Interface chemistry of a minibinder against Hlac_2319

The site posed a mixed chemical problem: a binder had to cover nonpolar side chains on a strand and neighbouring loops while accommodating the amides and charges scattered among them. The target was the UPF0179 protein Hlac_2319 from Halorubrum lacusprofundi. All structures and binding outcomes here came from computation, not measurement.

Target sequence: MTTVTLIGTRLADTGREFVYQGESPDCEGCPYRSQCLNLSEGTRYRVTGIRENAQTLDCAVHDAGVRAVEVEPAPVPANVLSKQAYAGGRVSLAGPCPHTECPSHGYCVPDGADFDDERVIDQVLGEPPHDVCALDRDLTLVEFRAEDG

Starting binder, 92 residues: GSYSKKEKARIKKEVAKRHKEIVAKALKKAKTEPMEAVVTDYIVAIMGILQKLPEVFDLKKAKAIVKKYAGKAKTAKDLKKFMRAQSKFINQ

Here is the predicted structure of the unmutated complex.
Amino acid sequence: MTTVTLIGTRLADTGREFVYQGESPDCEGCPYRSQCLNLSEGTRYRVTGIRENAQTLDCAVHDAGVRAVEVEPAPVPANVLSKQAYAGGRVSLAGPCPHTECPSHGYCVPDGADFDDERVIDQVLGEPPHDVCALDRDLTLVEFRAEDG
Amino acid sequence: GSYSKKEKARIKKEVAKRHKEIVAKALKKAKTEPMEAVVTDYIVAIMGILQKLPEVFDLKKAKAIVKKYAGKAKTAKDLKKFMRAQSKFINQ
């Protein structure tokens, strides 16, 4: 479902993806709050369009201001255990990982990761970008179905 | 630089004219787009102008109107109430 929202000007490019982190404490009392808080915390979004008016509004959080974009919930690319990597399957992420230098870390521990949560695999994407998992996990890159906002 | 009284009056008239155009566009959009989108576009259009003119308009008052109305604007009637409040502020 397409939503119009205000996001930081630096994120306002078609194709940009982000996870909505919720309200910053600095947003208390902001006049534009209802136009920024119309997203679901923890949901990944993709910018699908830029609203016609290029003007930016001042923002306490974003020093370059905010502007209006169109967003939709986005699928979440993630690594899961290979034995669980089936389209239509409901699975959890494999678990936390301390190796932030790993090329796959963001797929193993996506922003807002909840390791108790089960999500539906929309499709299997293939091999993860890492060569060897330091935790000896056998991982497959999948795409979780976009969340209902 | 400060503006003379005559220059401020001229700027207020031009903003009021621009606001009428923005209102007409918002009402047209309300026929075909979700109210949330229309309200957001309206806010960007008018507040983008007003925030650049702090020497002419009391920006705190303009923002207070947005805070009061924007989150409650679910219908075209709500949108019109919001825009009339801003029109009154602009034309004072």
């Amino acid at each position: 479902m397409t939503t119009v929202t205000l996001i930081g000007t630096r994120l306002a490019d078609t194709g940009r993806e982000f996870v909505y982190q919720g309200e910053s404490p600095d947003c208390e009392g902001c006049p534009y709050r209802s136009q920024c808080l119309n997203l679901s915390e923890g949901t990944r979004y993709r910018v699908t369009g830029i609203r016609e008016n290029a003007q930016t509004l001042d923002c306490a959080v974003h020093d370059a201001g905010v502007r209006a974009v169109e967003v939709e919930p986005a699928p979440v690319p993630a690594n899961v255990l290979s034995k669980q990597a089936y389209a239509g399957g409901r699975v959890s992420l494999a678990g936390p990982c301390p190796h932030t230098e790993c090329p796959s870390h963001g797929y193993c521990v996506p922003d807002g990761a909840d390791f108790d949560d089960e999500r539906v695999i929309d499709q299997v994407l293939g091999e993860p970008p890492h060569d060897v998992c330091a935790l000896d996990r056998d991982l497959t890159l999948v795409e979780f179905r976009a969340e209902d906002g | 630089g400060s503006y003379s009284k005559k220059e401020k009056a001229r700027i207020k008239k031009e903003v009021a004219k621009r606001h009428k155009e923005i209102v007409a566009k918002a009402l047209k959009k309300a026929k075909t787009e979700p109210m949330e989108a229309v309200v957001t576009d309206y806010i960007v259009a008018i507040m983008g102008i007003l925030q650049k003119l702090p020497e002419v308009f009391d920006l705190k008052k303009a923002k207070a109107i947005v805070k009061k109305y924007a989150g409650k604007a679910k219908t075209a009637k709500d949108l019109k109430k919001f825009m009339r409040a801003q029109s009154k502020f602009i034309n004072q």

The binder's second helix, including positions 36 to 52, ran across the site. Its third helix met the target's Gly29 to Ser34 stretch, and its first approached target Arg51 and Glu52. Each variant was compared with its parent, the best design so far.

Variant 1. The binder received Ala37Tyr, Ile49Asn and Gln51Val. Ala37 had rested on target Val4, Ile49 had grazed Gln55, and Gln51 had touched Leu57 and hydrogen-bonded to the target's Thr56 and Asp58 backbone. In the model, the binder became no more or less sticky. Tyr37 added target Thr2 and Thr3, and binder Lys63 formed a salt bridge with target Asp58, but Val51 lost contact. Gains and losses may have cancelled.

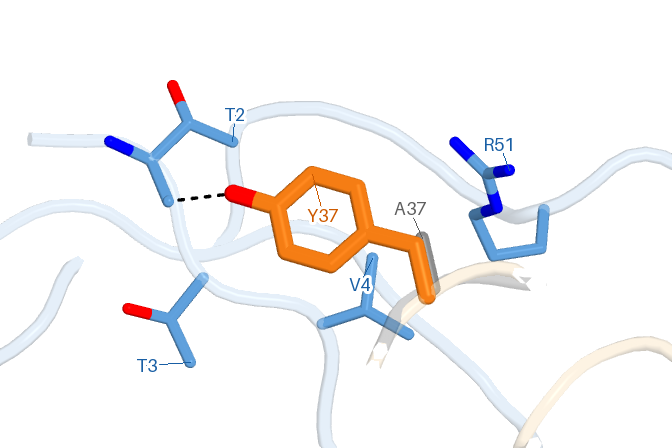
Ala37Tyr beside target Thr2, Thr3, Val4 and Arg51, with the old side chain gray, the new one orange and target residues blue. Only one of the repeated predictions is pictured each time, with dashes for its possible hydrogen bonds; a bond that most other predictions lack is treated as absent in the text.

Variant 2. Gly48Gln, Lys52Ser and Lys67Asn replaced two residues that had skimmed target Gln55 and a lysine lying against target Gly29 and Pro31. The result was likely a poorer binder than the parent. Gln48 pressed on target Gln55, Asn67 kept only Pro31, and binder Val44 lost its Asn53 contact and Gln55 hydrogen bond. Bulk in place of glycine may have shifted the helix, although no replacement was isolated.

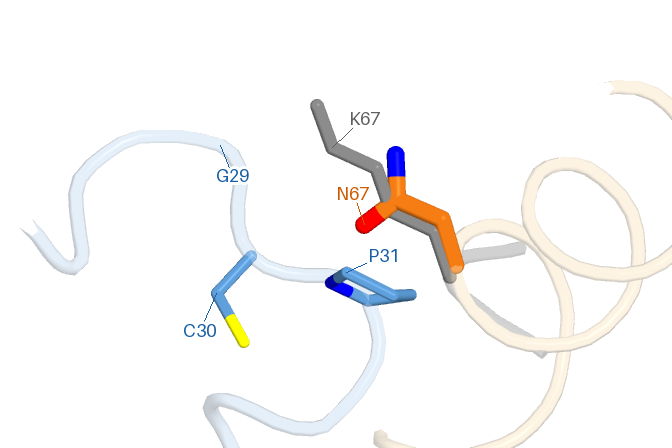
Lys67Asn beside target Gly29, Cys30 and Pro31.

Variant 3. Ala45Asp, Gln51Ser and Gln86Met came together. Ala45 had shared a backbone hydrogen bond with target Gln55, Gln51 had held the target's Thr56 to Asp58 loop, and Gln86 had no partner. The computed verdict was neutral. Asp45 hydrogen-bonded to target Asn53 and binder Lys63 paired with target Asp58, perhaps compensating for a serine too short to reach the loop.

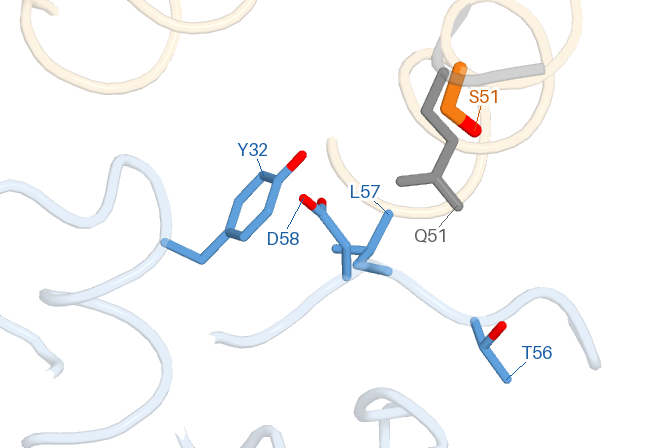
Gln51Ser with target Tyr32, Thr56, Leu57 and Asp58.

Variant 4. Ala45Tyr and Gln51Asn altered the same two loop-binding residues, while Glu55Asp changed one outside the interface. Swapping them in was predicted to leave an equally good binder. Tyr45 lay against target Glu52 and Asn53 and hydrogen-bonded to the former, possibly balancing the bonds that the shorter Asn51 gave up.

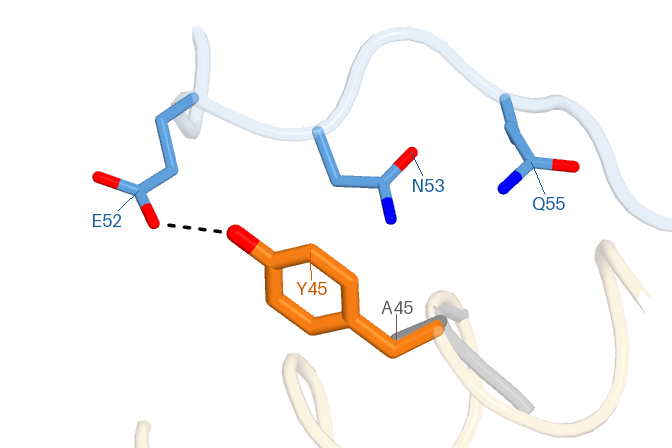
Ala45Tyr with target Glu52, Asn53 and Gln55.

Variant 5. The replacements were Asp41Trp, Ile43Val and Lys52Thr. Asp41 had formed a salt bridge with target Arg51, Ile43 had sat against target Tyr32 and Gln35, and Lys52 had brushed Gln55. Predicted binding went steeply downward. The binder could not be placed reliably, so its new contacts were unknown. Trading a paired charge for a bulky ring while trimming a packing side chain was a plausible cause.

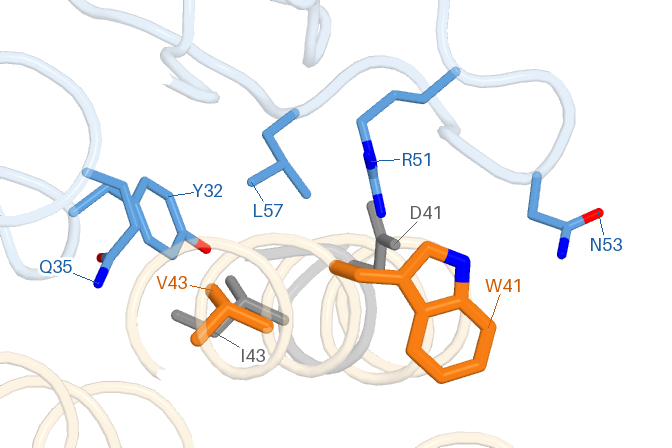
Ile43Val and Asp41Trp with target Tyr32, Gln35, Arg51, Asn53 and Leu57.

Variant 6. This variant combined Lys13Glu, Thr40Ile and Ala45Asp. Thr40 had touched target Val4 and Leu6 and hydrogen-bonded to Gln35, Ala45 had bonded to target Gln55, and Lys13 had no partner. Modelled binding came out about equal to the parent's. Ile40 covered the same three residues and Asp45 bonded to target Asn53, but binder Glu36 let go of target Asn38 and binder Lys25 of target Glu52, perhaps offsetting any benefit.

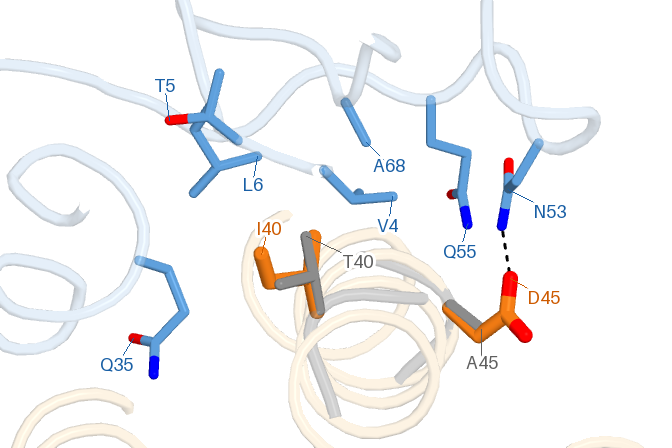
Thr40Ile and Ala45Asp with target Val4, Leu6, Gln35, Asn53 and Gln55.

Variant 7. Leu27Glu and Glu36Asn accompanied Thr40Ile. Leu27 had lain outside the interface, Glu36 had hydrogen-bonded to target Asn38, and Thr40 had met target Val4, Leu6 and Gln35. In the model, these rendered the binder stickier, and the variant became the parent. Asn36 bonded to the backbone of target Val4, while Ile40 spanned Val4, Thr5, Leu6 and Gln35. Since Thr40Ile had brought no net gain in variant 6, the asparagine's hold on the strand, alone or with the isoleucine, seemed the likelier explanation.

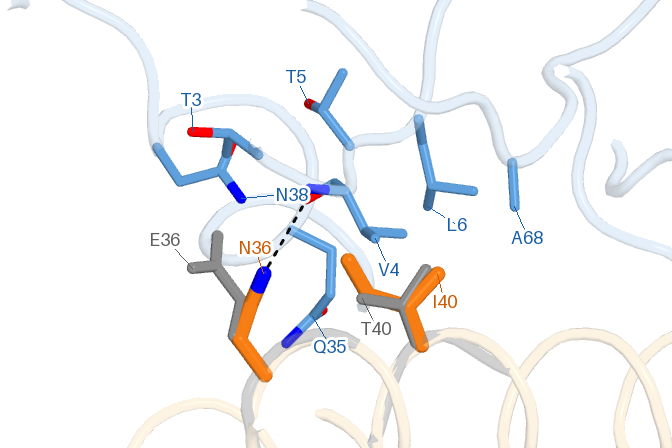
Thr40Ile and Glu36Asn with target Val4, Thr5, Leu6, Gln35 and Asn38.

Variant 8. Ala30Leu and Ser87Arg changed noncontacting residues, and Asn36Gln lengthened the amide bonded to target Val4. The binder was expected to be on par with the parent. Gln36 kept that bond and added packing against Val4, while binder Ile40 lost target Leu6, apparently an even exchange.

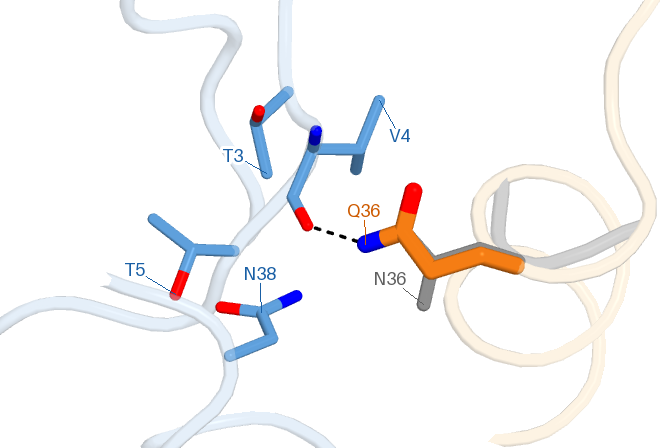
Asn36Gln beside target Thr3, Val4, Thr5 and Asn38.

Variant 9. Asn36Gln returned with Gln51Asn and Glu55Asp. Asn36 and Gln51 had both bonded to target backbone, whereas Glu55 had no partner. The computed verdict was a probable loss. Gln36 still held target Val4, but binder Ile40 lost target Leu6 and Asn51 only grazed its loop. Loosening both regions may have outweighed new contacts, including binder Lys63 with target Asp58.

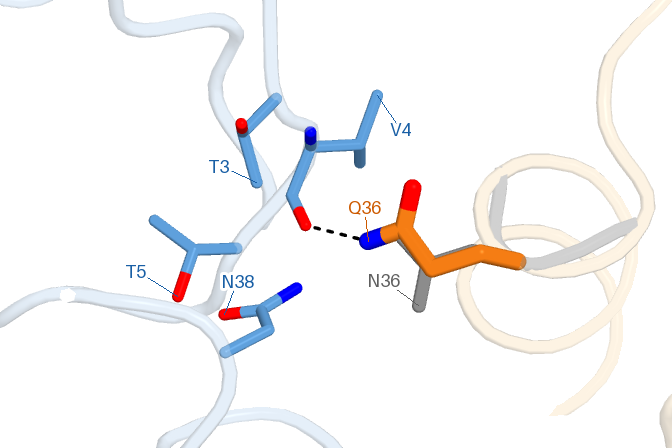
Asn36Gln with target Thr3 to Thr5 and Asn38.

Variant 10. Ala30Leu, Gln51Asn and Lys67Ala replaced a noncontacting alanine, the glutamine bonded to target Thr56 and Asp58, and a lysine resting on target Pro31. The swap left predicted binding about as strong as before. Ala67 still touched Pro31. Asn51 lost the backbone bonds, but binder Lys52 and Lys63 engaged target Gln55 and Asp58, possibly making up the difference.

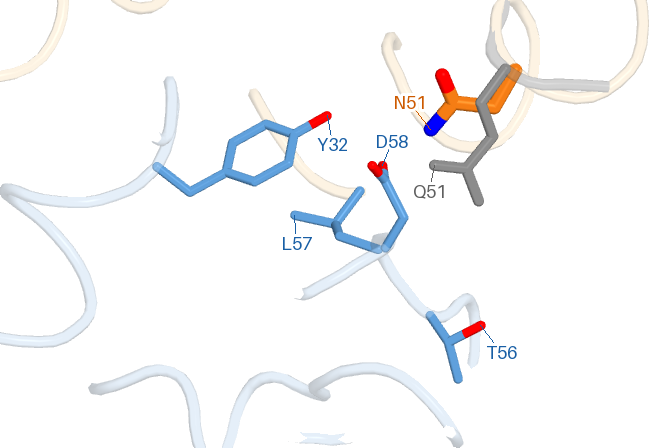
Gln51Asn with target Tyr32, Thr56, Leu57 and Asp58.

Variant 11. Ala45His, Lys67Thr and Ala70Thr altered residues that had, respectively, bonded to target Gln55, rested on Pro31 and skimmed Gln35. The direction of predicted binding was downward. His45 met target Asn53 and Thr70 met Ser34, but Thr67 scarcely reached Pro31, and binder Ile40, Ile43 and Val44 each lost a contact. The changes at the edges may have disturbed the central packing.

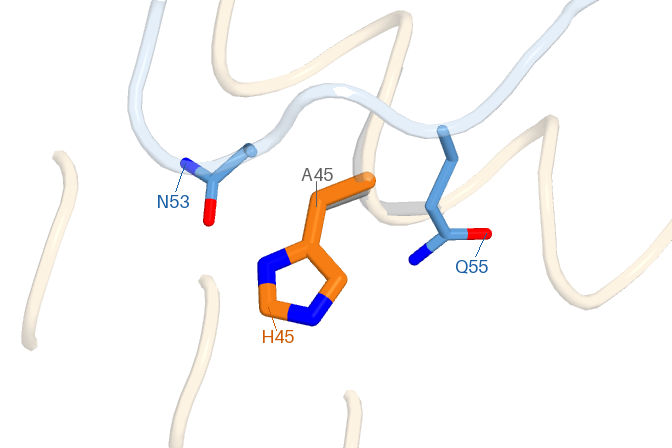
Ala45His beside target Asn53 and Gln55.

Variant 12. The replacements were Lys12Arg, Gln51Met and Val66Ile. Lys12 had no partner, Gln51 had bonded to the target's loop backbone, and Val66 had lain on target Pro31 and Tyr32. Computed binding came out slightly stronger, and this became the parent. Ile66 kept both contacts and Met51 lay against target Gln55. Binder Met47 moved from target Tyr32 to Leu57, and binder Lys63 paired with target Asp58. That bridge had also appeared in neutral variants, so the altered nonpolar packing may have contributed.

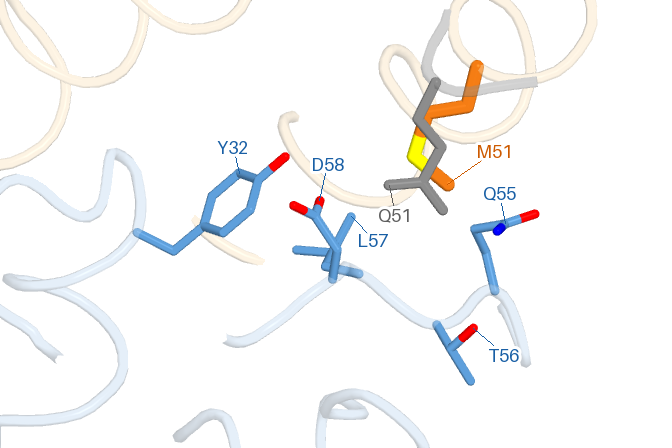
Gln51Met with target Tyr32 and Gln55 to Asp58.

Variant 13. Leu53Tyr, Lys61Glu and Gln86Met changed three binder residues with no lasting target contact. In the model, they made the binder neither more nor less sticky. The new side chains also stayed off the target, which probably explained the result, although binder Lys67 gained a bond to the backbone of target Gly29.

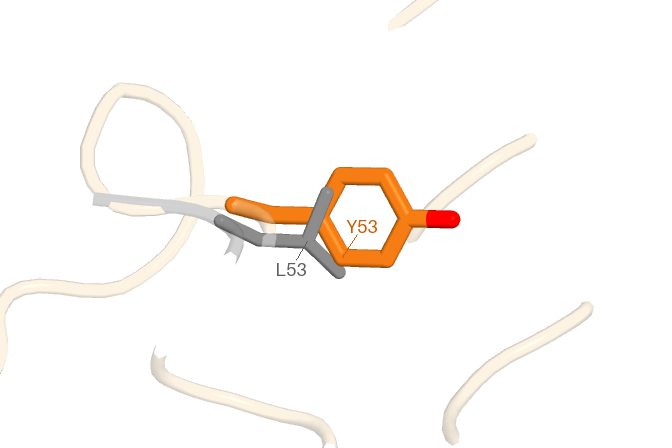
Leu53Tyr, with no target residue near enough to draw.

Variant 14. Glu33Gln, Ile66Val and Ala70Gly were combined. Glu33 had formed a salt bridge with target Arg51, Ile66 had covered target Pro31 and Tyr32, and Ala70 had grazed Gln35. Predicted binding was on par with the parent's. Gln33 hydrogen-bonded to Arg51, Val66 kept both partners, and Gly70 made a backbone bond with Gln35. Each replacement seemed to preserve enough of the earlier role.

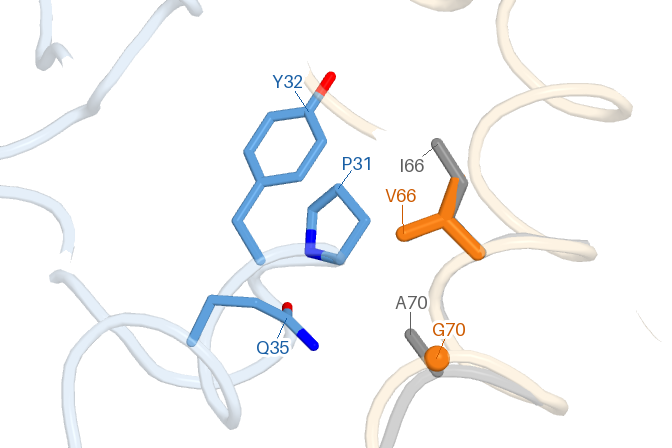
Ile66Val and Ala70Gly with target Pro31, Tyr32 and Gln35.

Variant 15. Lys25Arg, Lys52Ser and Gly71Asn replaced a lysine paired with target Glu52, another brushing target Gln55, and a glycine near target Ser34 and Gln35. The computed verdict was neutral. Asn71 settled against Ser34 and hydrogen-bonded to it, while Arg25 and Ser52 made no lasting contact. One peripheral interaction apparently stood in for another.

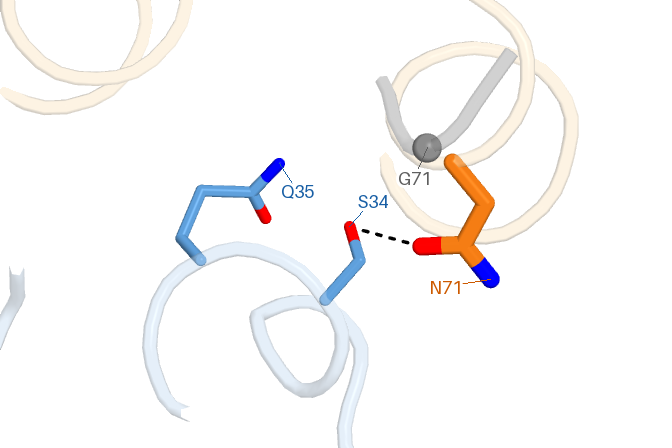
Gly71Asn beside target Ser34 and Gln35.

Variant 16. Lys8Arg joined Leu53Tyr and Lys61Glu, all at binder positions outside the interface. Swapping them in gave a slightly stronger predicted binder, which became the parent. No contacts changed, so they did not explain the gain. Variant 13 had shared the latter two replacements without improving, but it also carried Gln86Met, so the arginine's effect was not isolated.

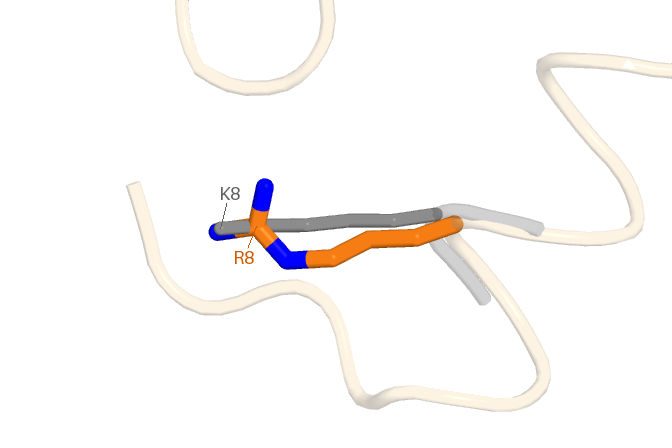
Lys8Arg, with no target residue near enough to draw.

Variant 17. The binder received Val38Ala, Ile40Thr and Lys67Ala. Val38 had no partner, Ile40 had covered target Val4 to Leu6 and Gln35, and Lys67 had touched target Gly29 and Pro31. Predicted binding moved in neither direction. Thr40 lost target Thr5 and Ala67 lost Gly29, but binder Thr40 and Asn36 both bonded to target Gln35. Polar contacts may have substituted for the lost packing.

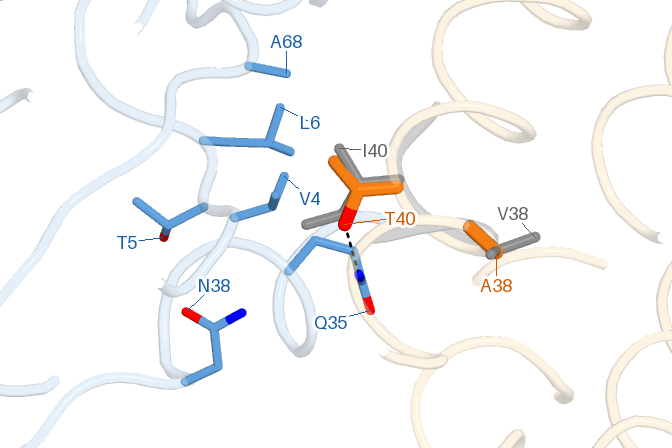
Ile40Thr and Val38Ala with target Val4, Thr5, Leu6 and Gln35.

Variant 18. Asn36Gln, Leu50Ile and Met51Glu came together. Asn36 had bonded to target Val4, Leu50 had no partner, and Met51 had only skimmed target Gln55 and Thr56 in this parent. Modelled binding came out weaker. Gln36 kept the backbone bond, but Glu51 sat close to target Asp58, whose salt bridge with binder Lys63 disappeared. Repulsion between the carboxylates was a likely contributor.

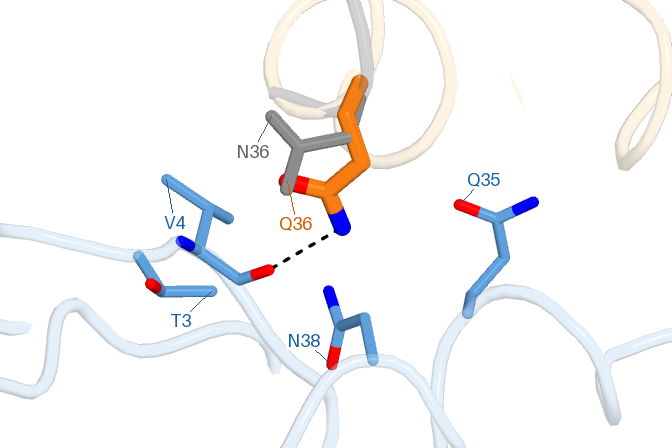
Asn36Gln with target Thr3, Val4, Gln35 and Asn38.

Variant 19. Asn36Gln, Met51Gln and Glu61Lys replaced the amide bonded to target Val4, the methionine near target Gln55 and Thr56, and a noncontacting glutamate. In the model, they rendered the binder far less sticky. Gln36 left Val4 for target Asn38. Gln51 regained its bonds to the target's loop backbone, but binder Lys63 lost target Asp58. Losing the strand bond and the salt bridge together may have caused the drop, though the replacements could not be separated.

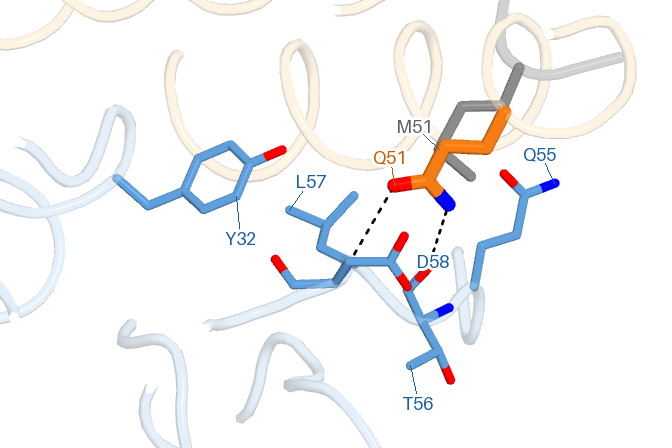
Met51Gln with target Tyr32 and Gln55 to Asp58.

The best design overall was variant 16, carrying Leu27Glu, Glu36Asn and Thr40Ile, then Lys12Arg, Gln51Met and Val66Ile, then Lys8Arg, Leu53Tyr and Lys61Glu. It was predicted to bind far better than the start, with moderate confidence in the modelled interface.

Final sequence: GSYSKKERARIRKEVAKRHKEIVAKAEKKAKTEPMNAVVIDYIVAIMGILMKYPEVFDLKEAKAIIKKYAGKAKTAKDLKKFMRAQSKFINQ

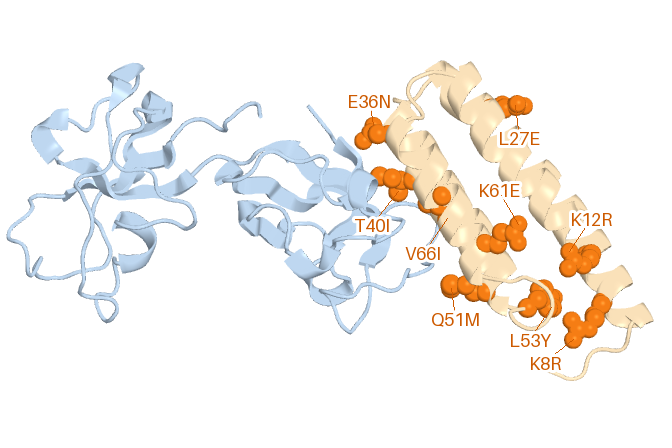
The final complex, with the target pale blue, the binder pale orange and side chains that differ from the start as orange spheres.

The predictions favored a binder with a nonpolar core: Ala37 and Ile40 on the target's Val4 to Leu6 strand, Ile43 on target Tyr32 and Gln35, Val44 and Met47 along the target's Asn53 to Leu57 loop, and isoleucine or valine at 66 over target Pro31 and Tyr32. Threonine at 40 and alanine at 67 were tolerated. Around this core, they favored a short amide at binder position 36 for the backbone of target Val4, Asp41 and an acid or amide at 33 facing target Arg51, and Lys63 facing target Asp58. Position 51 accepted several uncharged residues, with methionine in the best design, and its original hydrogen bonds appeared dispensable.

The predictions disfavored variants with an acid at binder position 51, tryptophan at 41 alongside a smaller residue at 43, glutamine at 48, or histidine at 45 with threonines at 67 and 70. Glutamine at 36 never accompanied a gain. Because replacements always came in groups, these cautions applied more firmly to the combinations than to any single residue.